Side-chain changes in a nanobody against a Rhodopseudomonas kinase

The target is a serine/threonine protein kinase from Rhodopseudomonas sp., or possibly one domain of it: MLAAGQARAQAIWTDWRGSKFGTRIEYPSDLFAIQPEPDAQDGRTFAAADGAQIAAYGVFNDVVDFESAIAATTEGDAYSQVTYRRRHSGWAVVSGIRPIDGRPSVFYERYFLDPRKDVYHVVVMTYPTEAKATYDPIVRRIAGSLDSSRYTR

The starting binder is a 123-residue nanobody: QVQLVESGGGLVQAGGSLRLSCAASGRTSSILLYGWFRQAPGKERESVAAINARDGDTHYADSVKGRFTISRDNSKNTVYLQMNSLKPEDTAVYYCAAGHHAGWDWERLYHYWGQGTQVTVSS

Predicted starting complex, target first:
Amino acid sequence: MLAAGQARAQAIWTDWRGSKFGTRIEYPSDLFAIQPEPDAQDGRTFAAADGAQIAAYGVFNDVVDFESAIAATTEGDAYSQVTYRRRHSGWAVVSGIRPIDGRPSVFYERYFLDPRKDVYHVVVMTYPTEAKATYDPIVRRIAGSLDSSRYTR
Amino acid sequence: QVQLVESGGGLVQAGGSLRLSCAASGRTSSILLYGWFRQAPGKERESVAAINARDGDTHYADSVKGRFTISRDNSKNTVYLQMNSLKPEDTAVYYCAAGHHAGWDWERLYHYWGQGTQVTVSS
């Protein structure tokens, strides 16, 4: 796919691990540039040239609990049309369509509850709908990699 | 659905103060963060401050720490930005935003946005 001038990032997959919450993902670093760390150190943002973005971060479960966060994003609103949802014990996916900078865009979010249930981890990915063929498989792999590095020490 | 309406902007001399208000209405029960962003002419929009709607924890950009204070009136669904010791570089359109994600300084994580209120600081 990338050999045809660009459909997917297959060349370089890089592990990223957050220091504060232990949030972990893999991402294609030849497509996404890591952005400066925010002051709160809750996570990190990664940006592609075509406007696609990844945000990966953690939340203390007693601040906004895991169930409330999933319910809020699943509800949708006037600007976000939820088109897919999957729920299991300890994780969830919610995705759909919303405008970003005036462009129809996919949003794809995965939630993962830490085994101790004190923290959950989120990866939020957005990309233009015209780039779905490129990003759908990439996003599924990034989402599937969401984990907690607190248990790999 | 959530609507956000800002007010309180205006013209002020350097060293002065303004208080911005953001009235939130609609289905606000899912909101984790309220935030203030600003955009100066020709610049990218940047985060200013945020408050957690559940526990009141606050976050500030380094450029405004010690000068700006974000707060929330629990009874009115209203968020405030008290801006003291204003400088000409604080001149911008200020936007209220709300979302249910953590990442307080990540614009793309806020789902709802107000229309903005102009703050102009003259030297």

The site is a stretch of target sheet carrying T45, A55, Y57, E109 and V124, bordered by an acidic loop (P38 to D42), V63 and V64, a helix bearing A72, and another acidic loop (E75 to Y79). The nanobody reaches it mainly through CDR3. Numbering is sequential along each chain and follows no antibody scheme.

All structures and outcomes here are computed from predicted interfaces, not measured. Each variant is built on the best design so far, the incumbent, and compared with it.

1. G103K puts a long, charged side chain on a CDR3 glycine that grazes target D42 and Y57. Binding is predicted to be impaired. The variant has no reliable pose to inspect, but the loop may lack room for lysine or need glycine's backbone freedom. G103 stays.

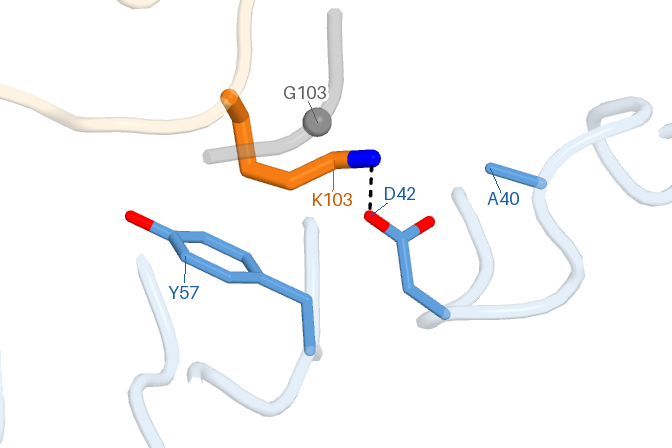
G103K beside target A40, D42 and Y57, with the old side chain in gray, the new in orange and target residues in blue. Each close-up shows one of several predicted models, with close polar atoms joined by dashes; only those that persist from model to model count as bonds in the text.

2. S30A removes the hydroxyl from a CDR1 serine resting on target A72. The variant is expected to bind on par with the incumbent. Alanine only brushes target V64, S68 and A72, so the hydroxyl probably contributes little. Serine is kept.

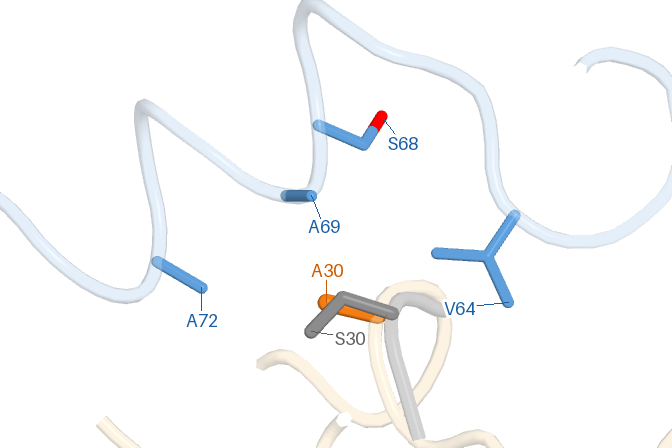
S30A near target V64, S68 and A72, with the old binder superposed on the new pose.

3. L109R replaces a CDR3 leucine lying on target A55, Y57 and V124. In the model it appears detrimental to binding. No convincing complex emerges, plausibly because this nonpolar patch cannot compensate a buried charge. Leucine stays.

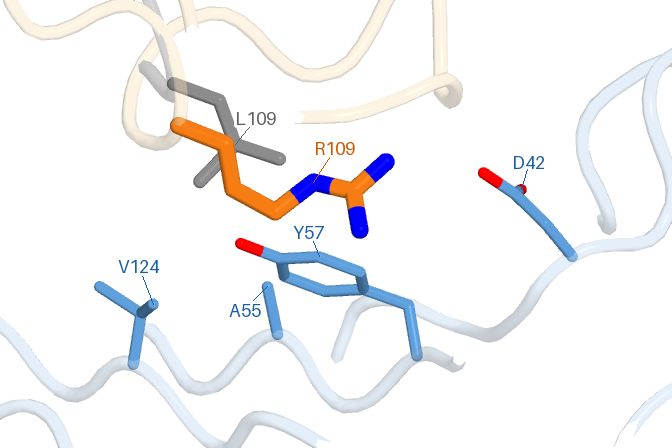
L109R with target A55, Y57 and V124.

4. Consider R108L+Y112W, both in CDR3. Binder R108 touches target Q53 and I100, forms a salt bridge with D101 and makes a backbone hydrogen bond to R98; binder Y112 hydrogen-bonds to target D77. The pair leaves predicted binding about the same and is not kept. L108 retains the backbone bond and meets target Q53 and T126, while W112 moves to target A72. New hydrogen bonds from binder H100 and H111 to target T73 and E109, respectively, may offset the lost polar contacts.

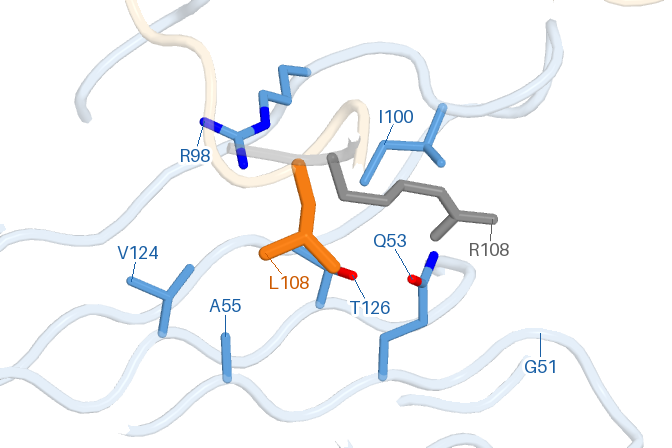
R108L among target Q53, R98, I100 and T126.

5. L109P changes the leucine covering target A55, Y57 and V124 to proline. If it goes ahead, the incumbent is predicted to be the better binder by far, so leucine remains. The variant cannot be placed with confidence. Proline probably gives up leucine's nonpolar reach and distorts the loop as well.

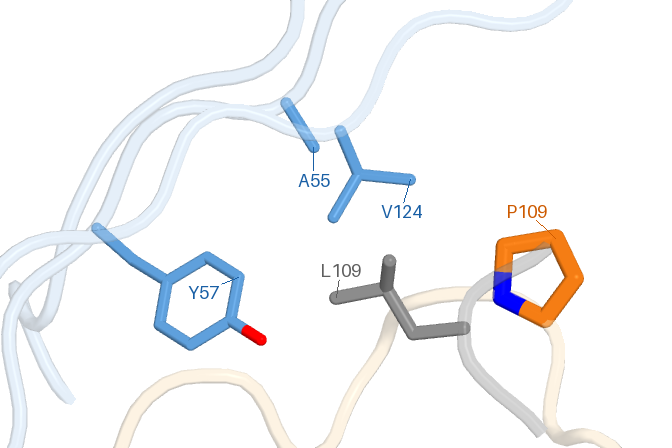
L109P overlaid on the earlier design's pose, beside target A55, Y57 and V124.

6. N52R+R108P alters a CDR2 asparagine that skims target V63 and the CDR3 arginine paired with target D101. Should it be adopted, the target is expected to be held far more tightly, and it becomes the incumbent. R52 now leans on target V63, and P108 sits on target T45 and A55. The pose shifts: the backbone of binder V2 bonds to target D77 and binder L32 reaches target A72, while binder R27 loses its salt bridge to target E75. Proline may brace the loop against the sheet, but the two changes are not separated here.

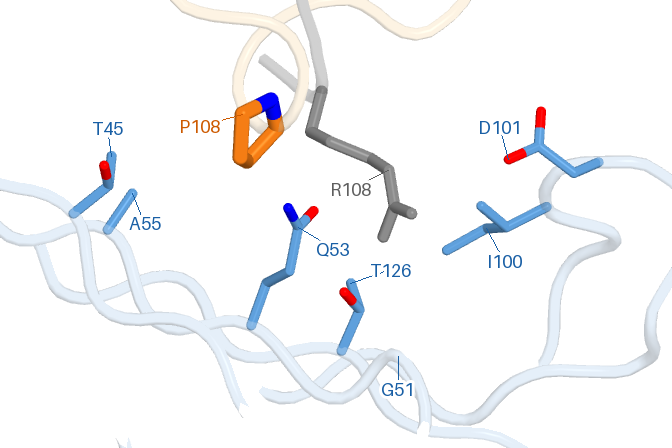
R108P with target T45, Q53, A55 and D101.

7. H100M+H101L makes two CDR3 histidines nonpolar. H100 lies against target G76 and Y79; H101 hydrogen-bonds to target Y57 and E109 and touches V124. Predicted binding is severely impaired, and both histidines stay. No dependable pose results. Leucine cannot replace those hydrogen bonds and might leave target E109 buried without a partner, though the methionine could also be responsible.

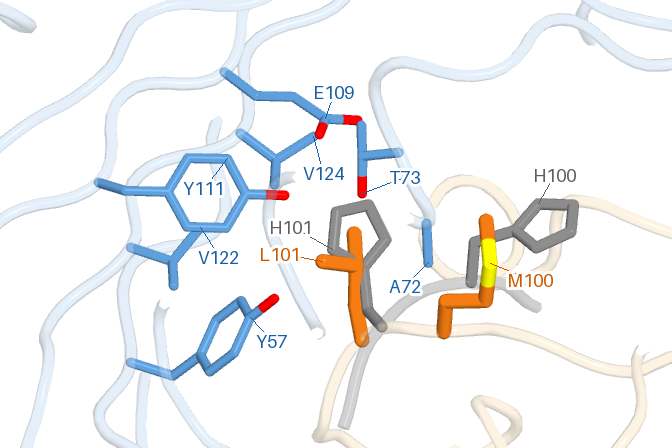
H100M+H101L near target Y57, A72, E109 and V124.

8. W104Y+W106Y exchanges two CDR3 tryptophans, the first on target D42 and the second on target P38, G43, R44 and T45. The variant is expected to bind more strongly than the incumbent and replaces it. Y104 contacts target A40 and makes a backbone hydrogen bond to D42. Y106 hydrogen-bonds to target D42 and the G43 backbone, and binder D105 gains a bond to the backbone of target A40. Smaller rings may let CDR3 settle closer to this target loop.

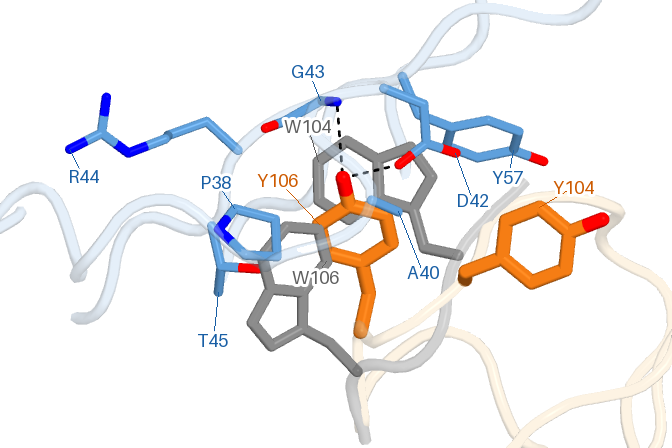
W104Y+W106Y against target P38, A40, D42, G43 and R44.

9. R52N+Y106W restores two starting residues, removing the arginine on target V63 and V64 and the tyrosine bonded to target D42 and G43. This appears highly detrimental to modelled binding and is dropped. N52 finds no stable contact, W106 lies over target T45 and A55 instead, and binder R54 loses target V64 and S68. Tryptophan may be too bulky for the tyrosine's niche, but the loosened CDR2 could matter as much.

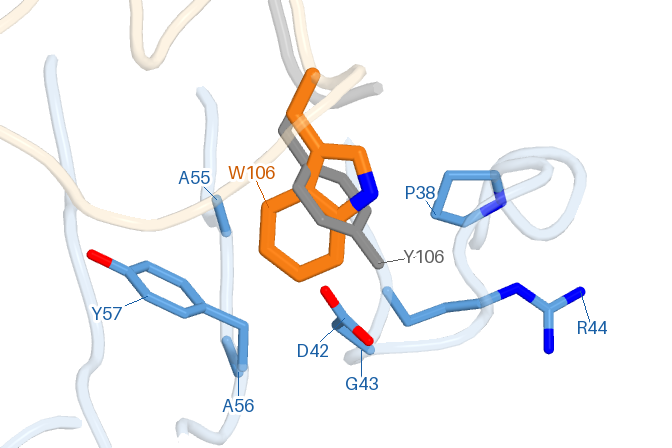
Y106W with target P38, D42, G43, A55 and Y57.

10. Take Y106L, which replaces that same hydrogen-bonding tyrosine, nestled against target P38, D42, G43 and R44. It helps predicted binding and is carried forward. Leucine keeps target P38, G43 and R44 and adds Y57, suggesting that fit matters more here than the hydroxyl's bonds. CDR2 also rearranges: binder D55 picks up target V63, while binder R52 leaves target V63 and V64.

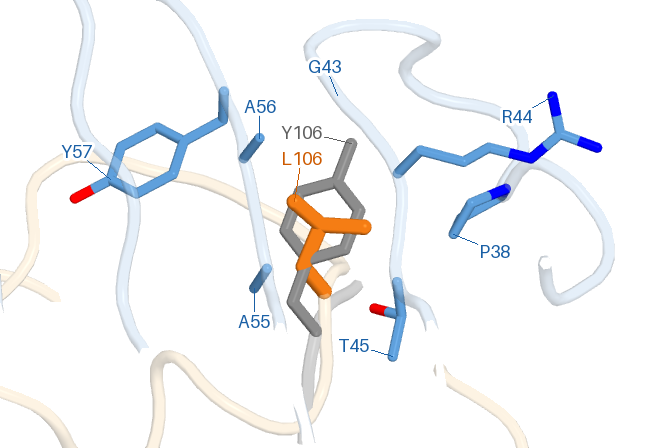
Y106L among target P38, G43, R44 and Y57.

11. S29G removes a CDR1 side chain that hydrogen-bonds to target E75. If it goes ahead, the incumbent is predicted to be roughly matched as a binder. Glycine makes no lasting contact, so the bond is probably worth little, as is common where water competes. The incumbent stands.

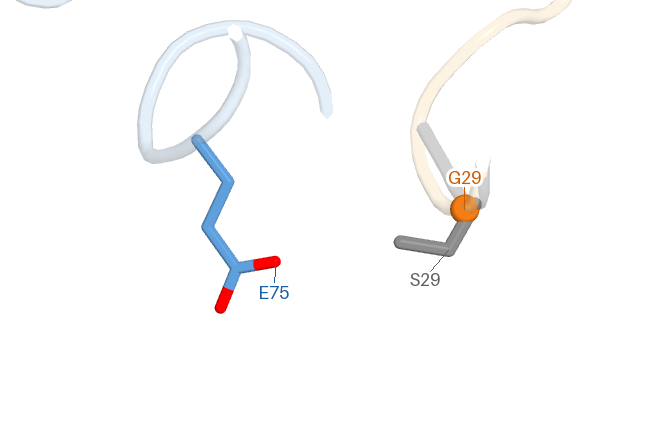
S29G beside target E75.

12. L106F puts a ring in place of the leucine touching target P38, G43, R44 and Y57. Should it be adopted, the modelled grip on the target weakens, so leucine stays. Phenylalanine keeps those partners and adds target D42, but binder D105 stops packing against target A40, and binder P108 leaves target T45. Despite some gains elsewhere, the ring seems to fit at its neighbors' expense.

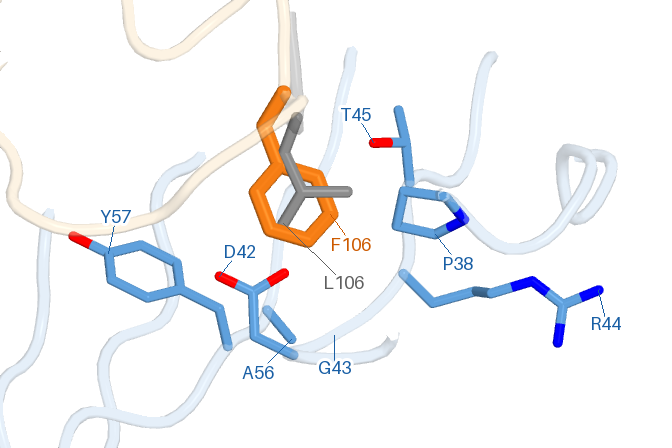
L106F with target P38, D42, G43, R44 and Y57.

13. S30F+L32F enlarges two CDR1 residues that touch target A72, the leucine also reaching target V64. Computed binding is impaired, and neither is kept. F30 spreads over target A71, A72 and G76, and F32 over target V64, S68 and A72, but binder Q1 and V2 lose their backbone bonds to target D77. The added bulk may lever the nanobody's N-terminus away.

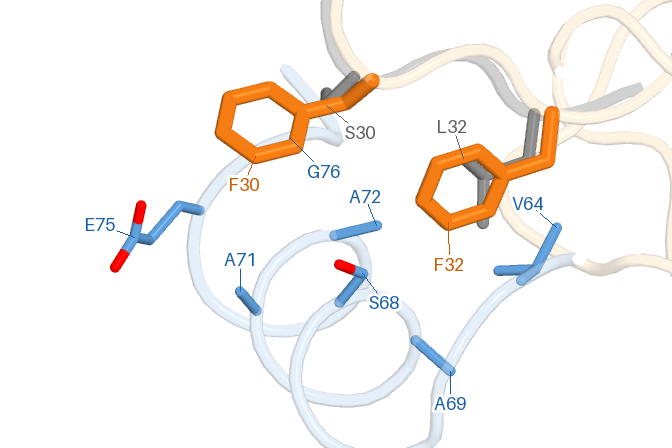
S30F+L32F along target V64, S68, A71, A72 and G76.

14. Y104T+L106I introduces beta-branched residues where tyrosine covers target A40 and D42 and leucine meets target P38, G43, R44 and Y57. The variant is expected to bind more weakly than the incumbent and is set aside. T104 hydrogen-bonds to target D42 but loses the ring's packing, and I106 reaches only target P38 and G43. Either loss of packing could explain the result.

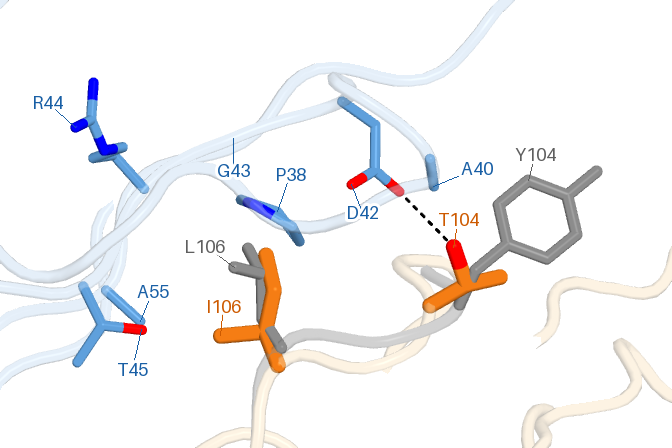
Y104T+L106I near target P38, A40, D42, G43 and R44.

15. Y104W+L106M changes the same tyrosine on target A40 and D42 and the leucine between target P38 and Y57. It appears inconsequential for predicted binding, and the incumbent stays. W104 keeps target A40, and M106 reproduces all of leucine's contacts. An aromatic ring paired with a flexible aliphatic chain seems sufficient here.

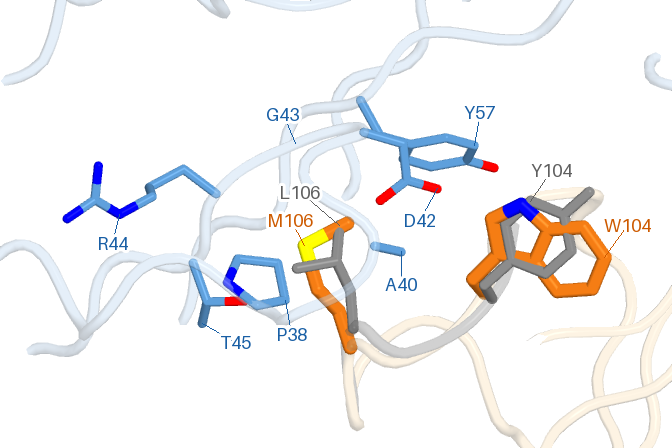
Y104W+L106M with target P38, A40, D42, R44 and Y57.

16. Consider H100N+D105T in CDR3. H100 rests on target Y79, while D105 touches target P38 and A40 and hydrogen-bonds to the backbone of D39 and A40. The pair hurts predicted binding and is not adopted. N100 still meets target Y79, but T105 only grazes the target loop. Losing aspartate's bonds to that backbone is the likelier cause, though neither change is tested alone.

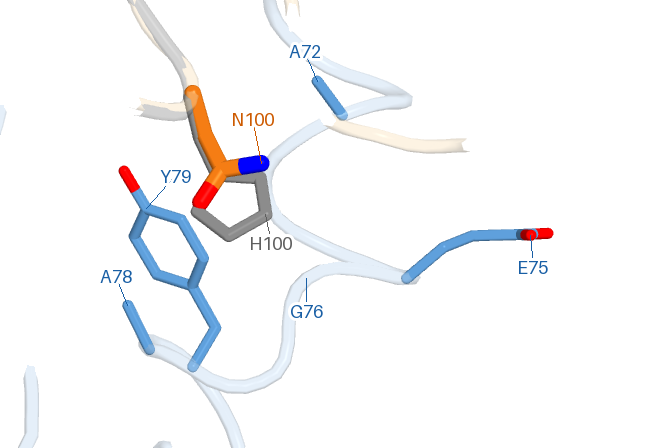
H100N near target A72, G76, A78 and Y79.

The best design overall is variant 10, which carries N52R+W104Y+W106L+R108P and is predicted to bind far better than the starting nanobody: QVQLVESGGGLVQAGGSLRLSCAASGRTSSILLYGWFRQAPGKERESVAAIRARDGDTHYADSVKGRFTISRDNSKNTVYLQMNSLKPEDTAVYYCAAGHHAGYDLEPLYHYWGQGTQVTVSS

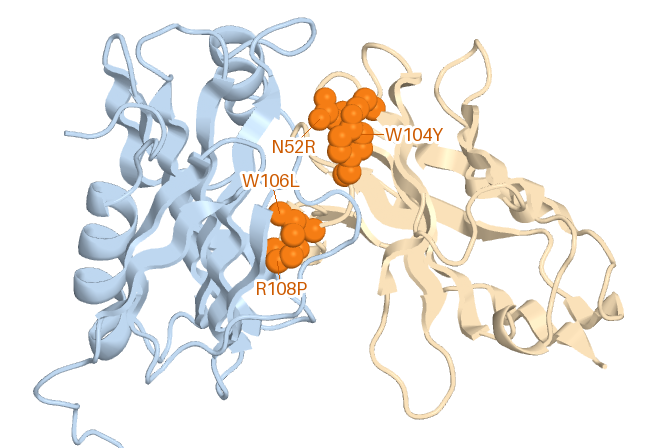
The whole final complex, with the target in pale blue, the binder in pale orange and side chains that differ from the start as orange spheres.

The predictions favor a binder whose CDR3 lays moderately sized nonpolar side chains on the target's sheet: L109 on target Y57, P108 on target T45 and A55, and L106 between target P38 and Y57. At binder position 106, leucine beats tyrosine and phenylalanine in single changes, and methionine seems acceptable. P108 shares its credit with R52, although that arginine has no steady target contact in the final model.

Around this core, the models favor keeping binder H101 bonded to target Y57 and E109, binder H100 on target Y79, and binder D105 bonded to the backbone of target D39 and A40, with an aromatic residue at binder position 104. The evidence for these comes from paired changes. The hydroxyls of binder S29 and S30 each look dispensable. The predictions argue against lysine at binder position 103, arginine or proline at 109, making 100 and 101 both nonpolar, beta-branching at 104 and 106 together, and paired phenylalanines at 30 and 32, where extra local contact comes with losses elsewhere.